Scientist: The target is the putative auto-transporter adhesin head GIN domain-containing protein from Pseudopedobacter.

Target sequence: MRYIIRMIMIALLLSSCTKDVVRGEGPIESVLRTDDIAGTFNTIRINGEADIYISYGTTKRLELQAYRNLLPLFETRIQGEKLILEYKDGHRIRNNNIKIYLTVSFLPNIEVNGNCKVRFTNDFPFQDGLYAEINGSGDIYYPQGDIKNTRFSINGSGDINAVDLNSVESTVNISGSGDVKVSVSEKLKVNISGSGKVFYKGRPLVEQHLSGSGKIISL

Starting nanobody, numbered sequentially like the target: QVQLVESGGGLVQAGGSLRLSCAASGSISNVLSTGWYRQAPGKQRELVATIFEYGGTNYADSVKGRFTISRDNAKNTVYLQMNSLKPEDTAVYYCRHFLLESGSIKSYWGQGTQVTVSS

In silico complex, binder last:
Amino acid sequence: MRYIIRMIMIALLLSSCTKDVVRGEGPIESVLRTDDIAGTFNTIRINGEADIYISYGTTKRLELQAYRNLLPLFETRIQGEKLILEYKDGHRIRNNNIKIYLTVSFLPNIEVNGNCKVRFTNDFPFQDGLYAEINGSGDIYYPQGDIKNTRFSINGSGDINAVDLNSVESTVNISGSGDVKVSVSEKLKVNISGSGKVFYKGRPLVEQHLSGSGKIISL
Amino acid sequence: QVQLVESGGGLVQAGGSLRLSCAASGSISNVLSTGWYRQAPGKQRELVATIFEYGGTNYADSVKGRFTISRDNAKNTVYLQMNSLKPEDTAVYYCRHFLLESGSIKSYWGQGTQVTVSS
């Protein structure tokens, strides 16, 4: 009796501790989520794993592409001027193939929490400021453009390639082993804790603080 | 490398139509978008239409409803159908592909094709 009750309680606890595991399967489908971006935002926060393609255009558009069974689990919402892109809580996703296609008329700030690839597919107009942050191992590939001030942060092992973004001032912070490439004309501030590298074009005044085996390399 | 060749330009009367073609002469992969741009004498080059990898499109306000961008993947060709042409559409038209190559976004321009719209 006592051992049977303990075994039942352990089985119930194990059952209550298991999350729904959803494996992506079935046909690949697309869904429009453009209504979810009708509000104002300046930043995209991507949580988890995803491929995102960001395009310049005058008409906003948000489209998701994935296995049919994954699409209802993926949330797209604006919260506090941030577009939040993530799977719903309570699910562990296997065989994830989510692709996100976003068209906007400005170059958004990017916050990656996880392992996402962010690609810009065409040029964006001039803009005063831009920041990007990677917490994890994502990658961000910027197009050609002119951004007066940039701030890039990596906490982990992702990469940011902004060599074709021409800036006046840039600040780069790396905690870990990721790499950042920039083009800067006047001032570059670099902080590296770990083994990451910063590559730069231009002839800025360089202020650096390095702890570990990180490097700053002129291209 | 990738070379882009535009064709289909020429002289047309106002209200007429032309279809421009942009053909790639090399092997291409990872095309993220294709844009048609135009440059009138003494003016800066401007984007008029874009087609994205997933098939979506975007147009400048000055050409909405008159121009249509499309793609034939079997022929590796992007088209610009230009209807209800106006003298203000007179320009050299260029196509441009954006591609992801070895972790970088690269682009390639065509040489341009002249479109002249007479009143």

Colleague: All structures and binding outcomes here are computed, not measured.

Scientist: In the binder's CDR3, R96 forms a salt bridge with target D123, and F98 rests against target T121, N122 and D123. Is R96K/F98Y predicted to bind more strongly or more weakly?

Colleague: More weakly, with no reliable pose. The shorter lysine may reach D123 poorly, or the added hydroxyl may not fit.

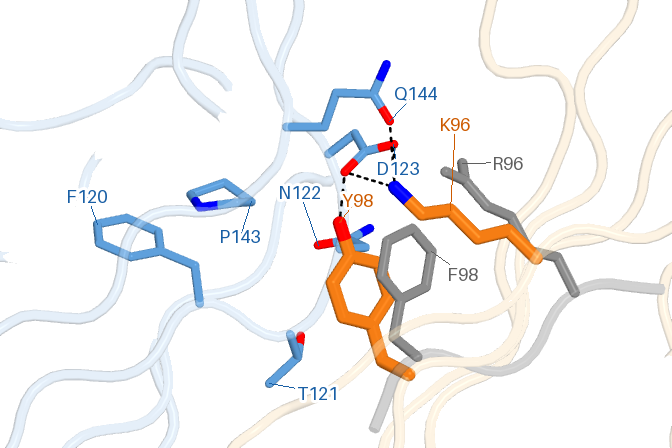
R96K/F98Y near target T121, N122 and D123, with old side chains gray, new ones orange and target residues blue. Dashes in these pictures mark polar contacts in a single prediction; some don't hold up in repeat predictions, and the text doesn't count them.

Scientist: S33 in CDR1 hydrogen-bonds to the backbone of target T121, and F52 in CDR2 touches target S55. What does S33Q/F52Y do to predicted affinity?

Colleague: Reduces it sharply, leaving the binder's placement uncertain. Both side chains grow, so crowding is possible.

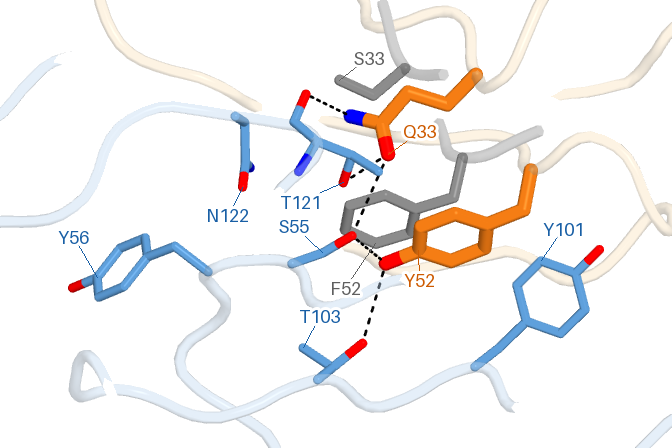
S33Q/F52Y near target S55, Y101 and T121.

Scientist: S33L alone removes the hydroxyl that bonds to target T121. Is modelled binding up, down or flat?

Colleague: Far down, without a dependable pose. In these surroundings, leucine apparently cannot make up for that bond.

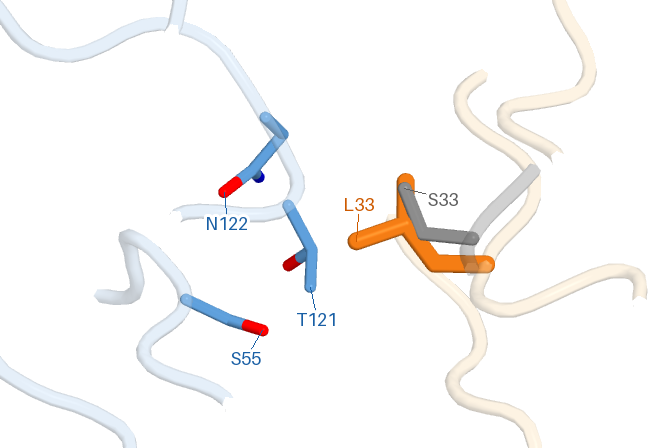
S33L beside target S55, T121 and N122.

Scientist: In CDR2, E53 hydrogen-bonds to target Y101, while Y54 lies against target E63 and Y101. Is the prediction for E53Q/Y54K better, worse or a tie?

Colleague: Far worse, so we keep the starting design. No convincing complex emerges, though lysine may replace the ring's packing poorly.

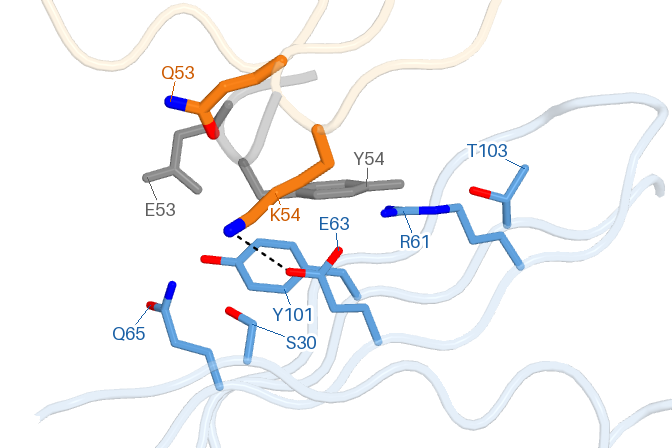
E53Q/Y54K near target E63, Q65 and Y101.

Scientist: S33L/Y54L replaces both the serine bonded to target T121 and that same tyrosine. Stronger or weaker in the model?

Colleague: Stronger, making it the best design so far. L33 meets target N122, and L54 fits against target E63, Q65 and Y101. Since S33L alone scores badly, Y54L makes the difference here, perhaps by letting the binder settle in a way that accommodates L33.

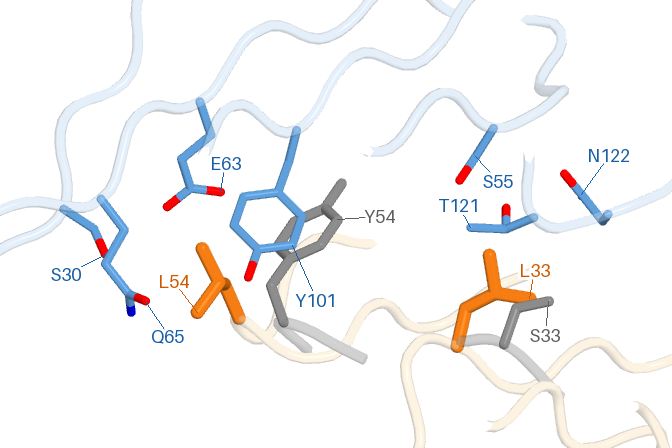
S33L/Y54L with target E63, Q65, Y101 and N122.

Scientist: In that design, the binder's L32 in CDR1 touches target Y53. What is L32I expected to do to affinity?

Colleague: Raise it greatly, so it is carried forward. I32 still touches Y53, while L33 gains target T121, and F52 and E53 pack against target Y101. Branching closer to the backbone may position the neighbouring residues better.

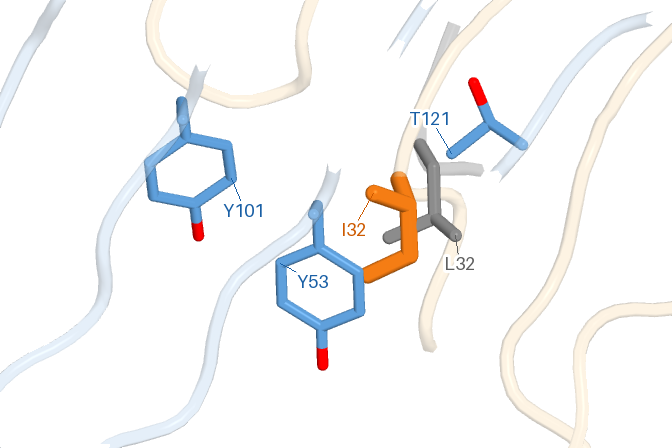
L32I among target Y53, Y101 and T121.

Scientist: F52 now contacts target S55 and Y101, while S102 in CDR3 has no consistent partner. Predicted binding after F52T/S102D: up, down or flat?

Colleague: Up, and both mutations join the best design so far. Neither new residue holds a target contact, although I32 gains target T121. The contacts don't really explain the gain or say which mutation matters.

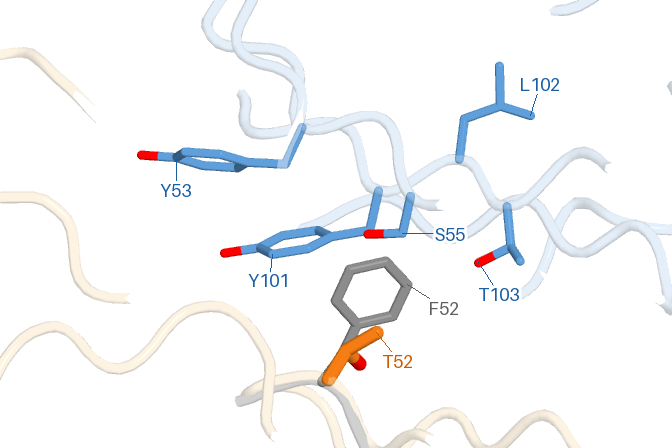
F52T near target S55, Y101 and T103.

Scientist: L54 sits against target E63, Q65 and Y101, and L100 in CDR3 against target R119. Does L54N/L100P compute as better, worse or tied?

Colleague: Far worse, with no trustworthy pose. Polar asparagine may sacrifice leucine's packing, or proline may distort CDR3.

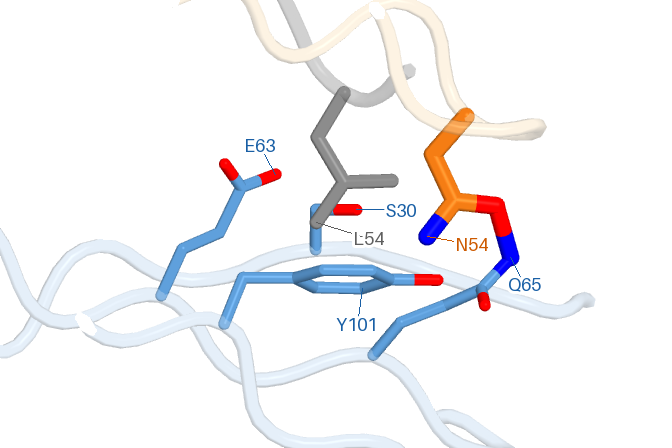
L54N near target E63, Q65 and Y101.

Scientist: G56 in CDR2 grazes target R61 and E63, and the backbone of G103 in CDR3 hydrogen-bonds to target R119. Is G56L/G103D predicted to be stronger or weaker?

Colleague: Neither; it's about equal and isn't kept. L56 contacts the target's L32 and R61, and the backbone of binder T57 bonds to R61. D103 keeps the backbone bond and adds a salt bridge to R119. The cost of shedding water or replacing flexible glycines may offset these gains.

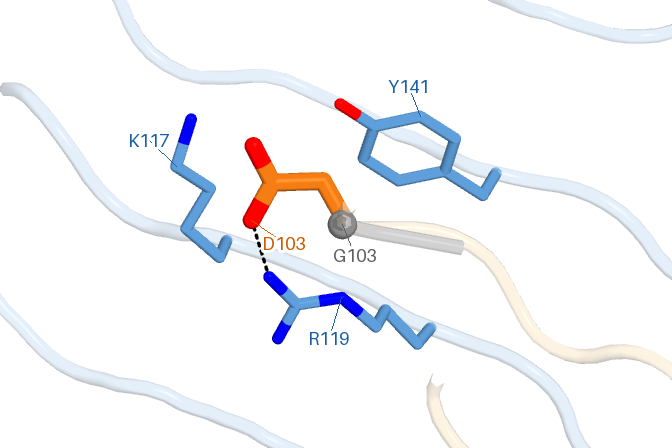
G103D beside target K117, R119 and Y141.

Scientist: N58 in CDR2 touches target G57 and T59 and bonds to the backbone of target T58 and T59. How does N58Y/G103W, which also replaces the glycine by target R119, affect modelled affinity?

Colleague: It falls steeply, and the pose is unresolved. Tyrosine probably cannot reproduce asparagine's hydrogen bonds, and either ring could be too bulky.

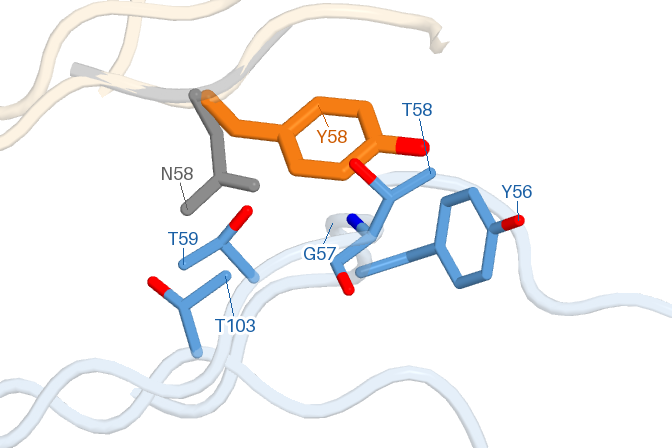
N58Y laid onto the earlier design's pose, near target G57, T58 and T59.

Scientist: L100D puts an acid where leucine leans on target R119. Is expected binding up, down or flat?

Colleague: Flat, so leucine stays. D100 touches and hydrogen-bonds to target Y53 instead of pairing with R119, and binder I105 shifts from Y53 to target Y141. It looks like an even trade.

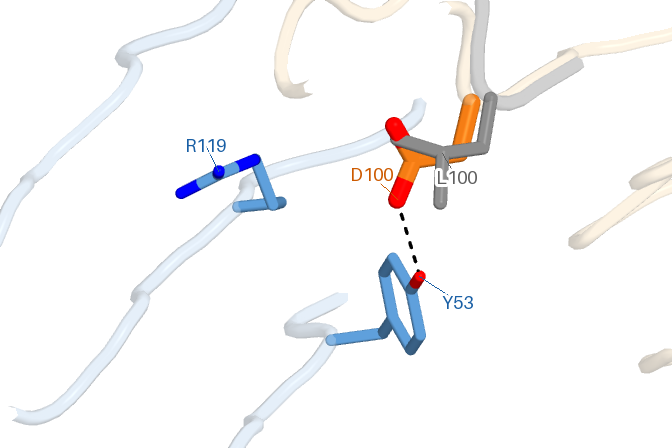
L100D with target Y53 and R119.

Scientist: L54N/G103F changes the leucine against target E63, Q65 and Y101, and the glycine bonded to target R119. Better, worse or a tie in the predictions?

Colleague: Far worse, with no credible placement. Both variants containing L54N fare badly, which suggests lost packing, but neither isolates it.

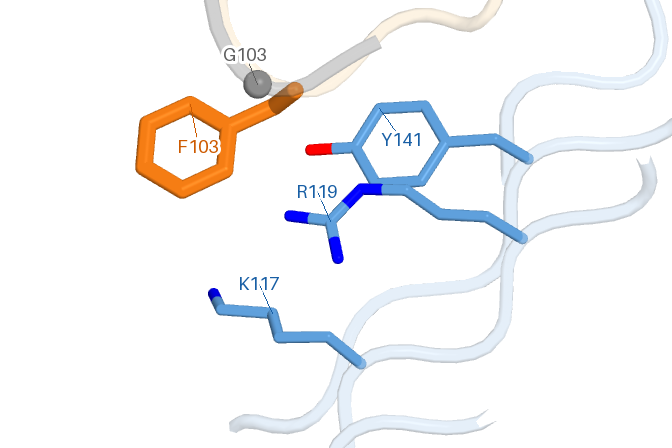
G103F laid onto the earlier design's pose, near target K117, R119 and Y141.

Scientist: At those same two contacts, L54Y/G103M restores tyrosine and introduces methionine. Stronger or weaker predicted binding?

Colleague: Much weaker. Y54 touches target E63 and Y101 but misses Q65, and L33 loses target S55. M103 keeps the backbone bond and reaches target K117. As with S33L alone, L33 and Y54 may be a poor pairing, though methionine could contribute.

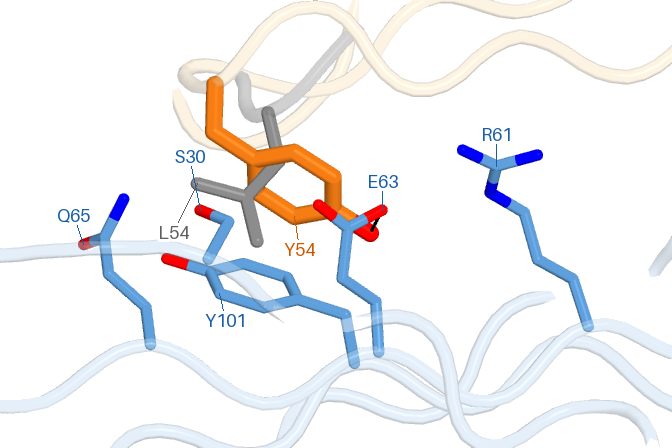
L54Y near target E63, Q65 and Y101.

Scientist: E53 both packs against and hydrogen-bonds to target Y101. What does E53P do to computed affinity?

Colleague: Leaves it about the same, so glutamate stays. Proline retains the packing, while T52 and the G56 backbone gain hydrogen bonds to target E63, possibly compensating for the lost one.

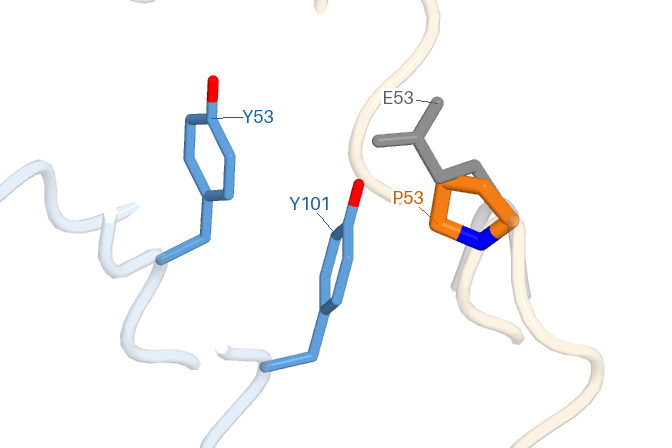
E53P beside target Y53 and Y101.

Scientist: G56 only brushes target R61 and E63, while F98 lies on target T121 and N122. Up, down or flat for modelled binding after G56F/F98I?

Colleague: Far down, and no clear pose emerges. A ring at 56 may crowd the interface, or isoleucine may lack the flat surface useful at 98.

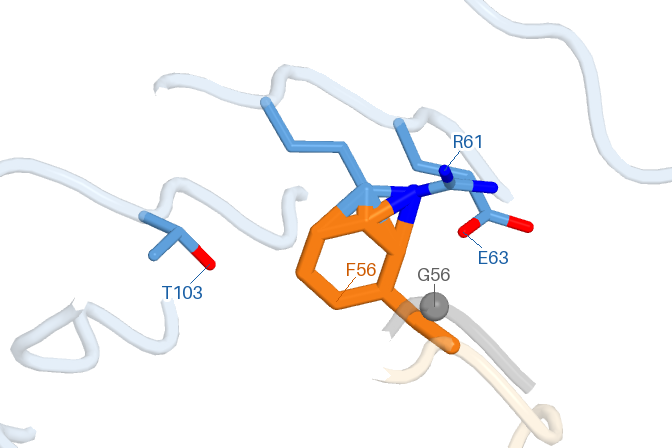
G56F near target R61, E63 and T103.

Scientist: L33 contacts target S55, T121 and N122, and E53 bonds to target Y101. Would you tag the L33S/E53V prediction better, worse or tie?

Colleague: Far worse. S33 keeps only T121, and V53 touches Y101 without the hydrogen bond. Since E53P tolerates losing that bond, reduced packing at 33 seems the likelier cause.

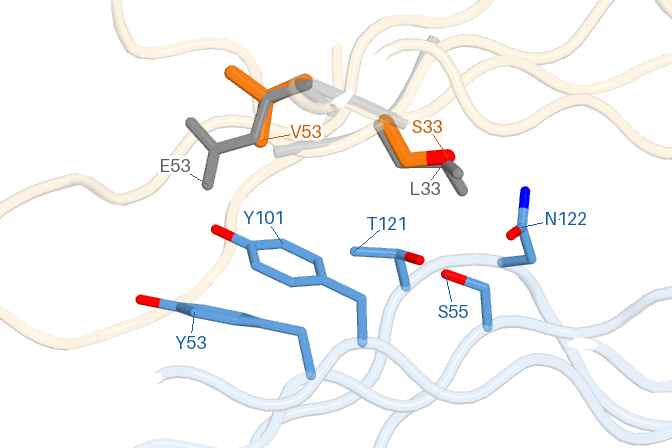
L33S/E53V with target S55, Y101, T121 and N122.

Scientist: In CDR3, F98 covers target T121 and N122, and I105 spans target Y53, R119 and T121. Should we expect stronger or weaker binding from F98W/I105V?

Colleague: Weaker is the prediction. W98 keeps both contacts and adds a hydrogen bond to the T121 backbone, but V105 reaches only R119. Valine's shorter reach may outweigh the new bond, though the mutations aren't tested separately.

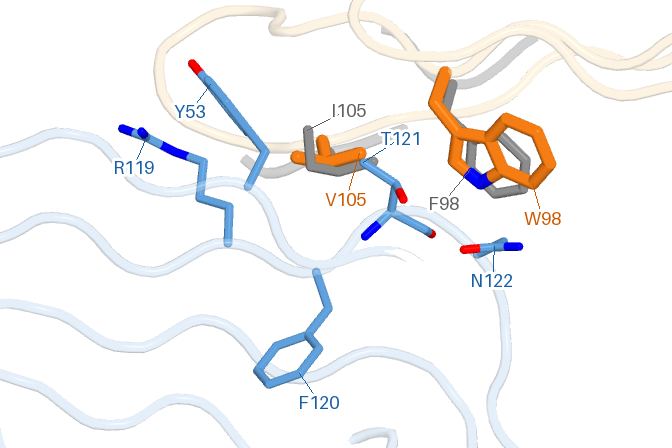
F98W/I105V near target Y53, R119, T121 and N122.

Scientist: Which design is best overall?

Colleague: L32I/S33L/F52T/Y54L/S102D, predicted to bind far better than the start, with a confidently modelled interface.

Final sequence: QVQLVESGGGLVQAGGSLRLSCAASGSISNVILTGWYRQAPGKQRELVATITELGGTNYADSVKGRFTISRDNAKNTVYLQMNSLKPEDTAVYYCRHFLLEDGSIKSYWGQGTQVTVSS

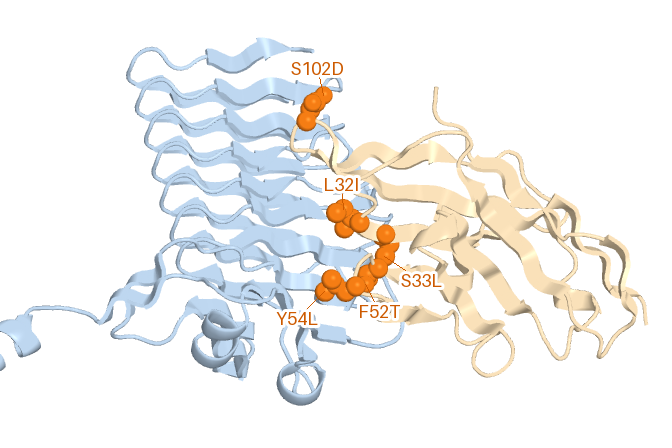
The whole final complex, with the target pale blue, the binder pale orange and side chains that differ from the start as orange spheres.

Scientist: What does this target want from a binder?

Colleague: The predictions favor medium-sized aliphatic side chains against its strands and adjoining loop: I32 on target Y53 and T121, L33 on target S55, T121 and N122, and L54 on target E63, Q65 and Y101. The two leucines appear to work together. The favored design also keeps aromatic F98 and branched I105 around target T121, and carries T52 with D102.

Its polar anchors include R96 pairing with target D123, N58 bonding to the backbone of target T58 and T59, and the G103 backbone bonding to target R119. Position 53 tolerates proline and position 100 aspartate, but extra contacts alone don't ensure better predicted binding.

The predictions disfavor L33 alongside Y54. They also argue against asparagine or lysine at 54, new rings at 56, 58 or 103, and replacing F98, although those warnings all come from paired mutations.